A tryptophan, set among helices that also carry several arginines and lysines, marks this binding site on a HEAT repeat domain-containing protein from Cyanophyceae. The binder is a 68-residue helical miniprotein. Every structure and binding effect described here is computed, not measured.

Target: MSENSLQTIFRKIKEGMASTEWLRYEVDSNALVKALKEAPTDHARIILCDVLGWRHEKRAVPIIINMLENDSFKVRSSAADALAKIGDPTSGNALLHRLELPEPKISVRRMLLAALGAVDCQEAIPLLIEYLQNPDPSQRGSAAWSLGEMRATEALQKLENALRSERSQYPRERMIEAIRKIKE

Starting binder: MIELIKRIKKLIKKVDKTEPAQAADIYEILEKLQKGEINEKEALKKLKDLANETFRITYKEAIEKFLK

The two are predicted to dock like this:
């Protein structure tokens, strides 16, 4: 459709005229994937990545994986979030690899931790268990959430141990929920 | 203060359904408010800052609806 051309998409994004409803429901998925591949700015990458994640568009996964190494932490965070929403297991190795590299932004690291569970990255379970003792409560919580999403029964005792000493509301709630999910 | 705490807990429940990793920031605000480390005006400002700084559509919309 001419209204869904790349030029129209990029112009509306640049001008702040690309409404959430339009992006989610009216732009063709093929056009969105191509627009993400050819995005001219980090602003466009973030918006398109979020919409493609919301749509669960698996065709965007290879492009979004490349965004995990972007110079912008906002792009890296958006990439991890979108991969989590898409839930494609083919993302697992890339997410795990990125988490093993230096990542200075806690907001990105907690998204990577959550994304590992969302894509069912079983290889990450030992690392997620280690993160249950991380000094940062948001990382402890994201690790717990992921272990629950994957029904990681090998983590059950570690989760119960961590819960007994957990003082922060966020990781405590995530540990409770994870234990419940594992025992279902 | 009690009313705002109740409203923030409801926001957390909405965010937990769709953006569970993002809920950490809202939990932090709630904990600081409950401990008296910030007041209601400061808590609302922190929530407004979260909405203004994010491009995650669902998360932004949830916070903006809360602020209205």
């Amino acid at each position: 459709m001419s209204e869904n051309s790349l030029q129209t998409i990029f112009r509306k994004i640049k001008e702040g005229m690309a409404s959430t409803e339009w992006l989610r429901y009216e732009v063709d998925s093929n056009a969105l994937v191509k627009a993400l591949k050819e995005a001219p700015t980090d602003h466009a990458r973030i918006i398109l990545c979020d919409v493609l994640g919301w749509r669960h568009e698996k065709r965007a996964v290879p492009i979004i994986i490349n965004m995990l190494e972007n110079d912008s932490f906002k792009v890296r965070s958006s990439a991890a979030d979108a991969l989590a929403k898409i839930g494609d297991p083919t993302s697992g190795n890339a997410l795990l690899h990125r988490l093993e590299l230096p990542e200075p932004k806690i907001s990105v690291r907690r998204m990577l931790l959550a994304a590992l569970g969302a894509v069912d990255c079983q290889e990450a379970i030992p690392l997620l268990i280690e993160y249950l003792q991380n000094p940062d409560p948001s990382q402890r919580g994201s690790a717990a959430w992921s272990l629950g999403e994957m029904r990681a029964t090998e983590a059950l005792q570690k989760l119960e141990n961590a819960l007994r000493s957990e003082r922060s509301q966020y990781p405590r709630e995530r540990m409770i929920e994870a234990i419940r999910k594992i025992k279902e | 203060m009690i009313e705002l705490i109740k409203r923030i807990k409801k926001l957390i429940k909405k965010v937990d359904k769709t953006e569970p990793a993002q809920a950490a920031d809202i939990y932090e605000i709630l904990e600081k408010l409950q401990k008296g480390e910030i007041n209601e005006k400061e808590a609302l400002k922190k929530l407004k800052d979260l909405a203004n700084e994010t491009f995650r559509i669902t998360y932004k919309e949830a916070i903006e609806k809360f602020l209205k």

The binder's first loop and second helix lie against the target's Trp145, Arg110, Met111 and Tyr170. A later loop and the fourth helix reach the target's Ile46, Asp81 and Arg24. Each mutant is built on the working design, the best so far, and changes always refer to binder residues.

The binder with Gln22→Glu is predicted to outbind the starting design. In helix 2, the glutamine only grazes the target's Arg110 and Met111, whereas glutamate forms a salt bridge with the first and packs against the second. Adding charge without losing reach plausibly outweighs the loss of binder Ala21's backbone hydrogen bond to Arg110. This mutant becomes the working design.

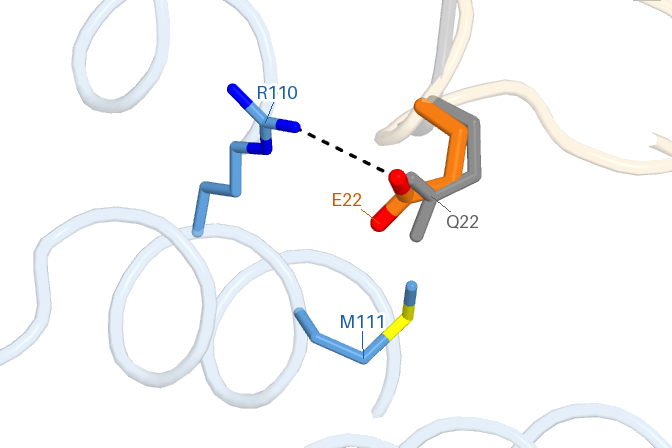
Gln22→Glu beside the target's Arg110 and Met111, with the old side chain gray, the new one orange and target residues blue. Here and below, any dashes link polar atoms that lie close in one sampled model; a bond that most other predictions lack is treated as absent in the text.

With Pro20→Glu, the modelled interface is far worse than the working design's. This loop proline rests on the target's Trp145 while its backbone hydrogen-bonds to Tyr170 and Arg174. Glutamate still touches Trp145 and makes a hydrogen bond to Tyr170, but both backbone bonds go. Proline's rigid ring probably holds the loop in a shape that suits them.

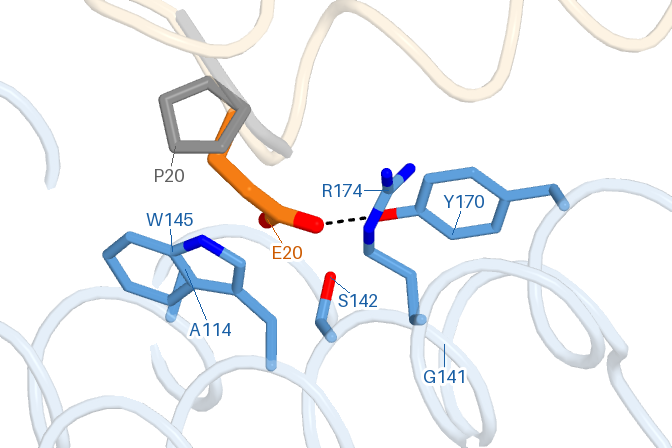
Pro20→Glu near the target's Trp145, Tyr170 and Arg174.

Applied to the working design, Gln34→His is expected to disfavor binding. The helix 2 glutamine hydrogen-bonds to the target's Gln169. Histidine finds no lasting contact, and binder Glu31 also stops packing against Gln169.

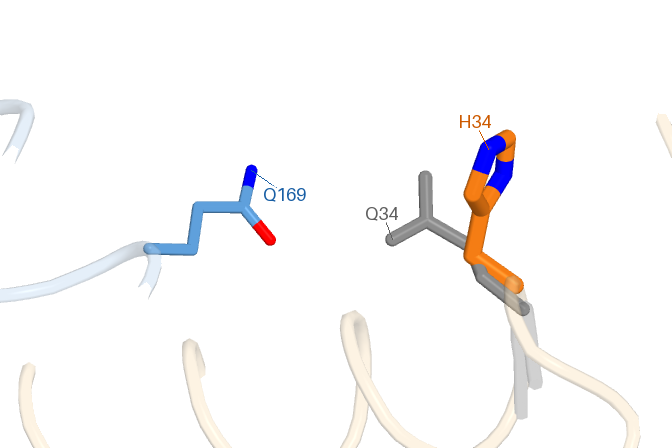
Gln34→His beside the target's Gln169.

The Pro20→Ser mutant is predicted to be much the weaker binder. Serine keeps contact with the target's Trp145 and the backbone bond to Arg174, but loses the one to Tyr170. Since a small side chain fails to replace proline just as a long one does, the ring itself seems to matter.

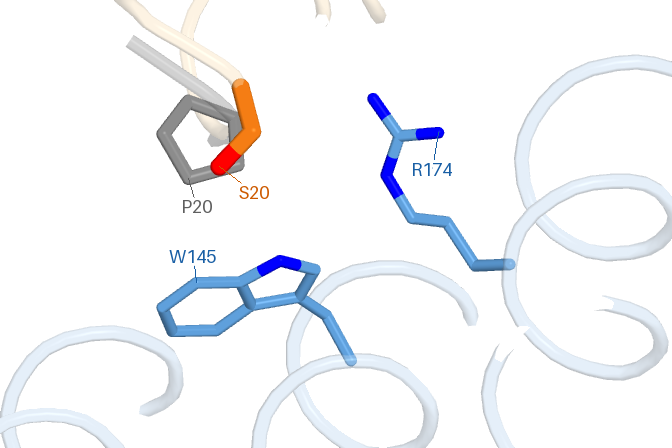
Pro20→Ser near the target's Trp145 and Arg174.

The binder with Ala21→Gly and Glu61→His falls far short of the working design in prediction. At the start of helix 2, alanine packs against the target's Arg110 and Met111, which glycine only brushes. In helix 4, histidine gives up glutamate's salt bridge to the target's Arg24 and gains nothing steady. Binder Pro20 also loses its bond to Tyr170, and binder Glu22 its salt bridge. The cost cannot be divided between the two changes.

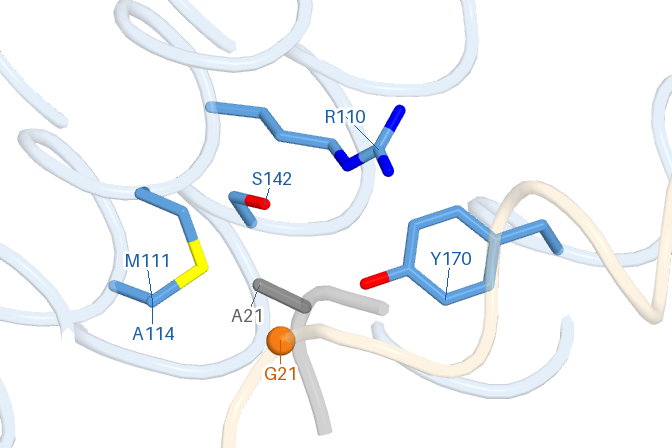
Ala21→Gly near the target's Arg110, Met111 and Ala114.

For Ala24→Leu with Arg56→Thr, the computed interface is much poorer. The helix 2 alanine fits against the target's Ser138 and Tyr170, while the loop arginine hydrogen-bonds to Ser77 and pairs with Asp81. The mutant has no reliable modelled placement, so its contacts cannot be read. Leucine may crowd its spot, or threonine may be too short.

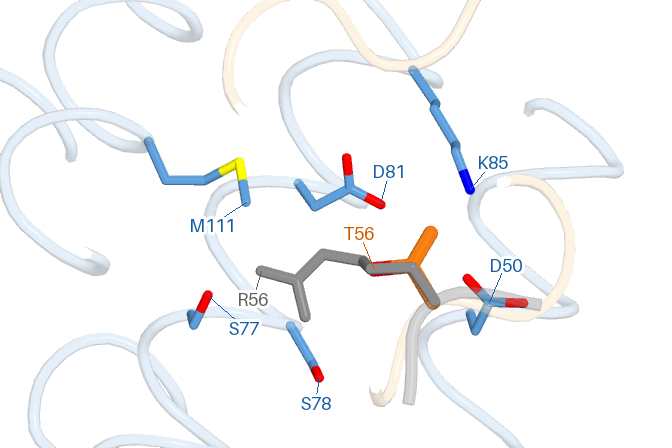
Arg56→Thr near the target's Ser77, Ser78 and Asp81.

Together, Tyr27→Glu and Phe55→Met are predicted to disfavor binding strongly. The helix 2 tyrosine lies across the target's Gln169, Tyr170 and Glu173, and the loop phenylalanine against Ile46 and Lys74. This mutant cannot be placed with confidence either. Trading a ring for a negative charge beside Glu173 is a plausible cause, though neither change is tested alone.

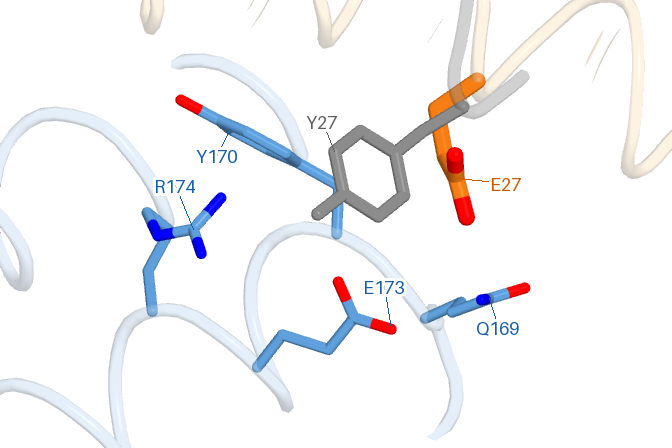
Tyr27→Glu near the target's Gln169, Tyr170 and Glu173.

The Gln34→Lys mutant is modelled as weaker than the working design. Lysine hardly reaches the target's Gln169, and the hydrogen bond disappears, as it does with histidine. Glutamine's amide apparently has the length and geometry for this pairing.

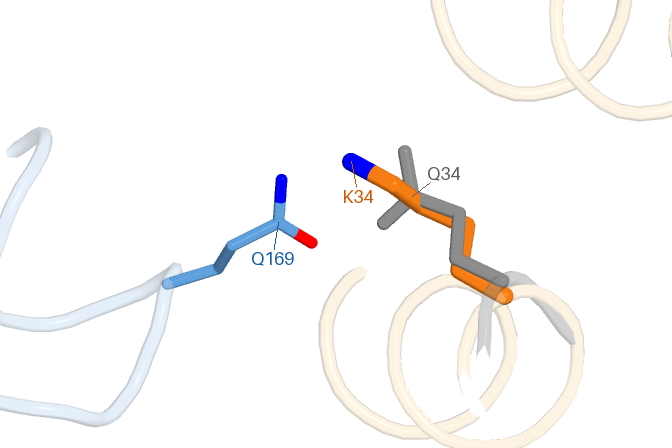
Gln34→Lys beside the target's Gln169.

The binder with Glu19→His is expected to outbind the working design. This loop glutamate forms a salt bridge with the target's Lys85, but also sits close to the negative Asp81. Histidine touches both only lightly, so relief of repulsion may explain the gain. The account is incomplete, because binder Glu22 now loses its bridge to Arg110 and itself lies near Asp81. His19 joins Glu22 in the working design.

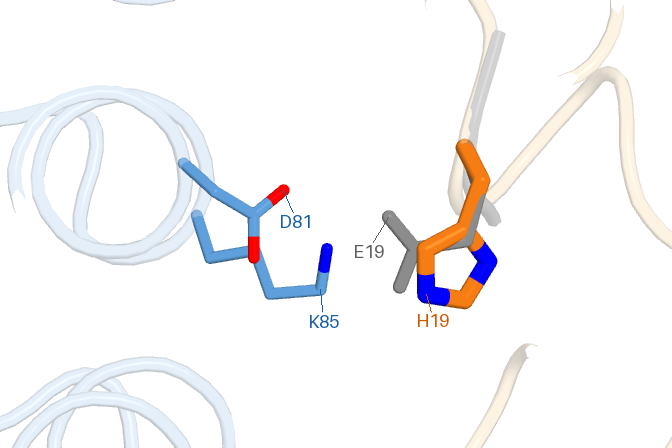
Glu19→His between the target's Asp81 and Lys85.

With Ala21→Gly and Ala24→Ser, the predicted interface is far worse. Glycine again loses alanine's packing against the target's Arg110 and Met111. Serine keeps the contacts with Ser138 and Tyr170 and adds a hydrogen bond to Arg110, yet binder Pro20 loses both backbone bonds. Glycine, which can loosen a helix, is common to two poor mutants and so is a suspect, but it is never isolated.

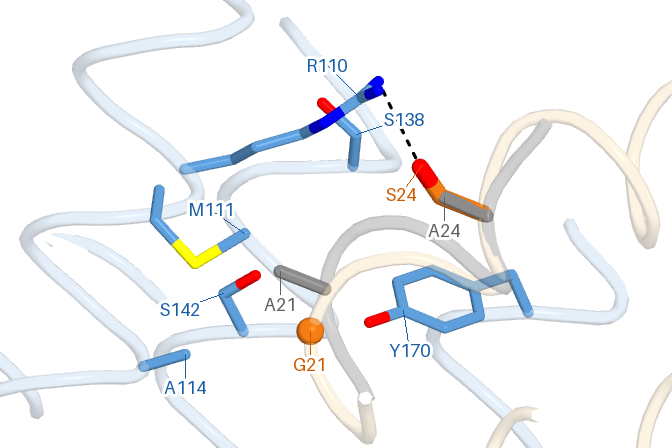
Ala21→Gly and Ala24→Ser near the target's Arg110, Met111, Ser138 and Tyr170.

Applied to the working design, Ala21→Pro disfavors predicted binding. Proline packs against the target's Met111 and Ala114 but leaves Arg110. Farther off, binder Arg56 stops packing on Ser77 and binder Glu61 loses its salt bridge, suggesting that the bulkier ring shifts how the binder sits.

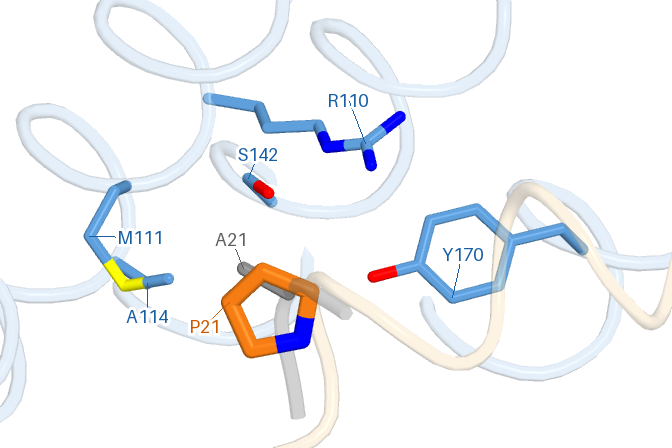
Ala21→Pro near the target's Arg110, Met111 and Ala114.

The Glu61→Asp mutant is predicted to bind about as well as the working design, and is not kept. The shorter aspartate loses the salt bridge to the target's Arg24 and merely skims Met17. That bridge appears to contribute little.

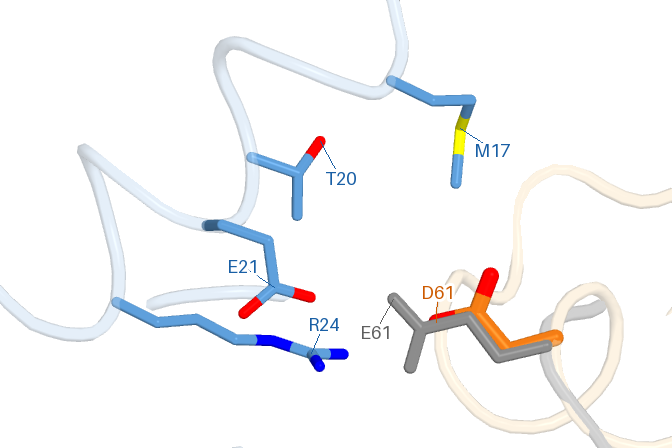
Glu61→Asp near the target's Met17 and Arg24.

The binder with Glu22→Thr is expected to underperform the working design by a wide margin. Glutamate packs against the target's Met111, whereas threonine scarcely meets it. Binder Pro20 loses its bond to Arg174 and binder Arg56 loosens from Ser77, and a few new contacts elsewhere do not compensate. Glu22 has no salt bridge in this working design, so its value probably lies partly in its reach and packing.

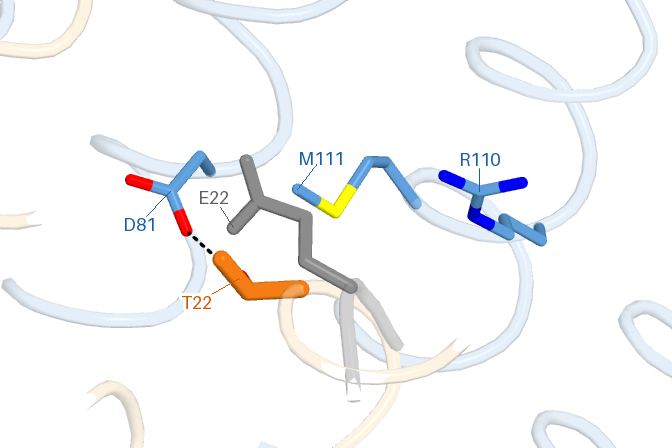
Glu22→Thr near the target's Asp81, Arg110 and Met111.

For Tyr27→Phe, the modelled interface is roughly equal to the working design's. Phenylalanine covers the same target residues, Gln169, Tyr170 and Glu173, which suggests that the ring does the work and the hydroxyl is dispensable. Tyrosine stays.

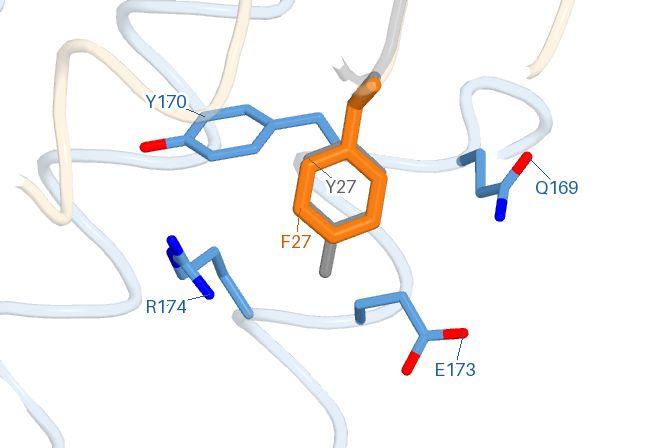
Tyr27→Phe against the target's Gln169, Tyr170 and Glu173.

Made together, Phe55→Gln and Arg56→Phe are predicted to favor binding. Glutamine keeps the loop's packing against the target's Ile46 and Lys74, and adds hydrogen bonds to Ser78 and the Lys74 backbone. Phenylalanine gives up arginine's hydrogen bonds and its salt bridge to Asp81, but spreads across Ser77, Ser78, Asp81 and Met111. Binder Glu22 regains its bridge to Arg110, and binder Glu53 gains a backbone bond to Lys74, while helix 4 loses packing on Asp50 and the bridge to Arg24. Swapping the polar and aromatic roles seems to suit this surface, though neither change can be credited alone. Both are kept.

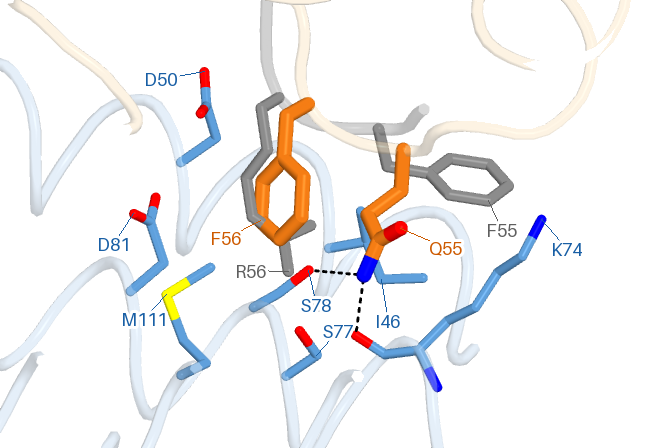
Phe55→Gln and Arg56→Phe near the target's Ile46, Lys74, Ser77, Ser78, Asp81 and Met111.

The best design overall carries Glu19→His, Gln22→Glu, Phe55→Gln and Arg56→Phe. It is predicted to bind far better than the starting design, with a confidently modelled interface in which its His19 hydrogen-bonds to the target's Lys85.

Final binder: MIELIKRIKKLIKKVDKTHPAEAADIYEILEKLQKGEINEKEALKKLKDLANETQFITYKEAIEKFLK

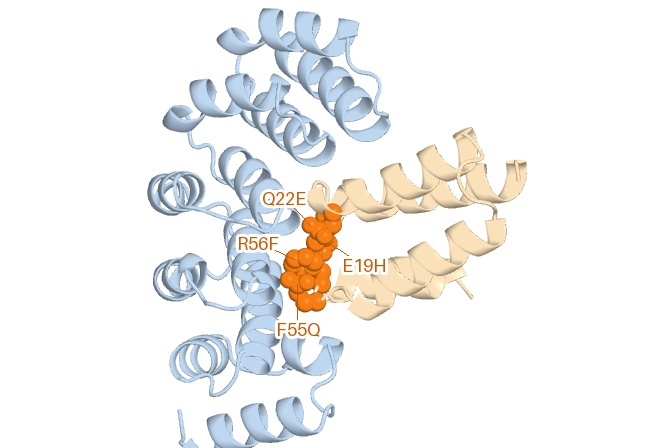
The final complex, with the target pale blue, the binder pale orange and the side chains that differ from the start as orange spheres.

Against this target, the predictions favor an interface built on the binder's first loop and second helix. They prefer proline at 20 against the target's Trp145, alanine at 21 and glutamate at 22 beside Arg110 and Met111, and histidine over glutamate at 19 near Asp81. Farther along the binder, they support tyrosine or phenylalanine at 27 and glutamine at 34 for the target's Gln169. In the later loop, they favor Gln55 and Phe56 as a pair. Binder Asp16 and Asp25 form salt bridges to the target's Arg174 and Arg110 but are untested, while the bridge from binder position 61 looks expendable.

The predictions argue against glutamate or serine at binder position 20, proline at 21, threonine at 22, and histidine or lysine at 34. Glycine at 21, departures from alanine at 24, glutamate at 27, methionine at 55 and threonine at 56 also warrant caution, though each fares poorly only as part of a double mutant.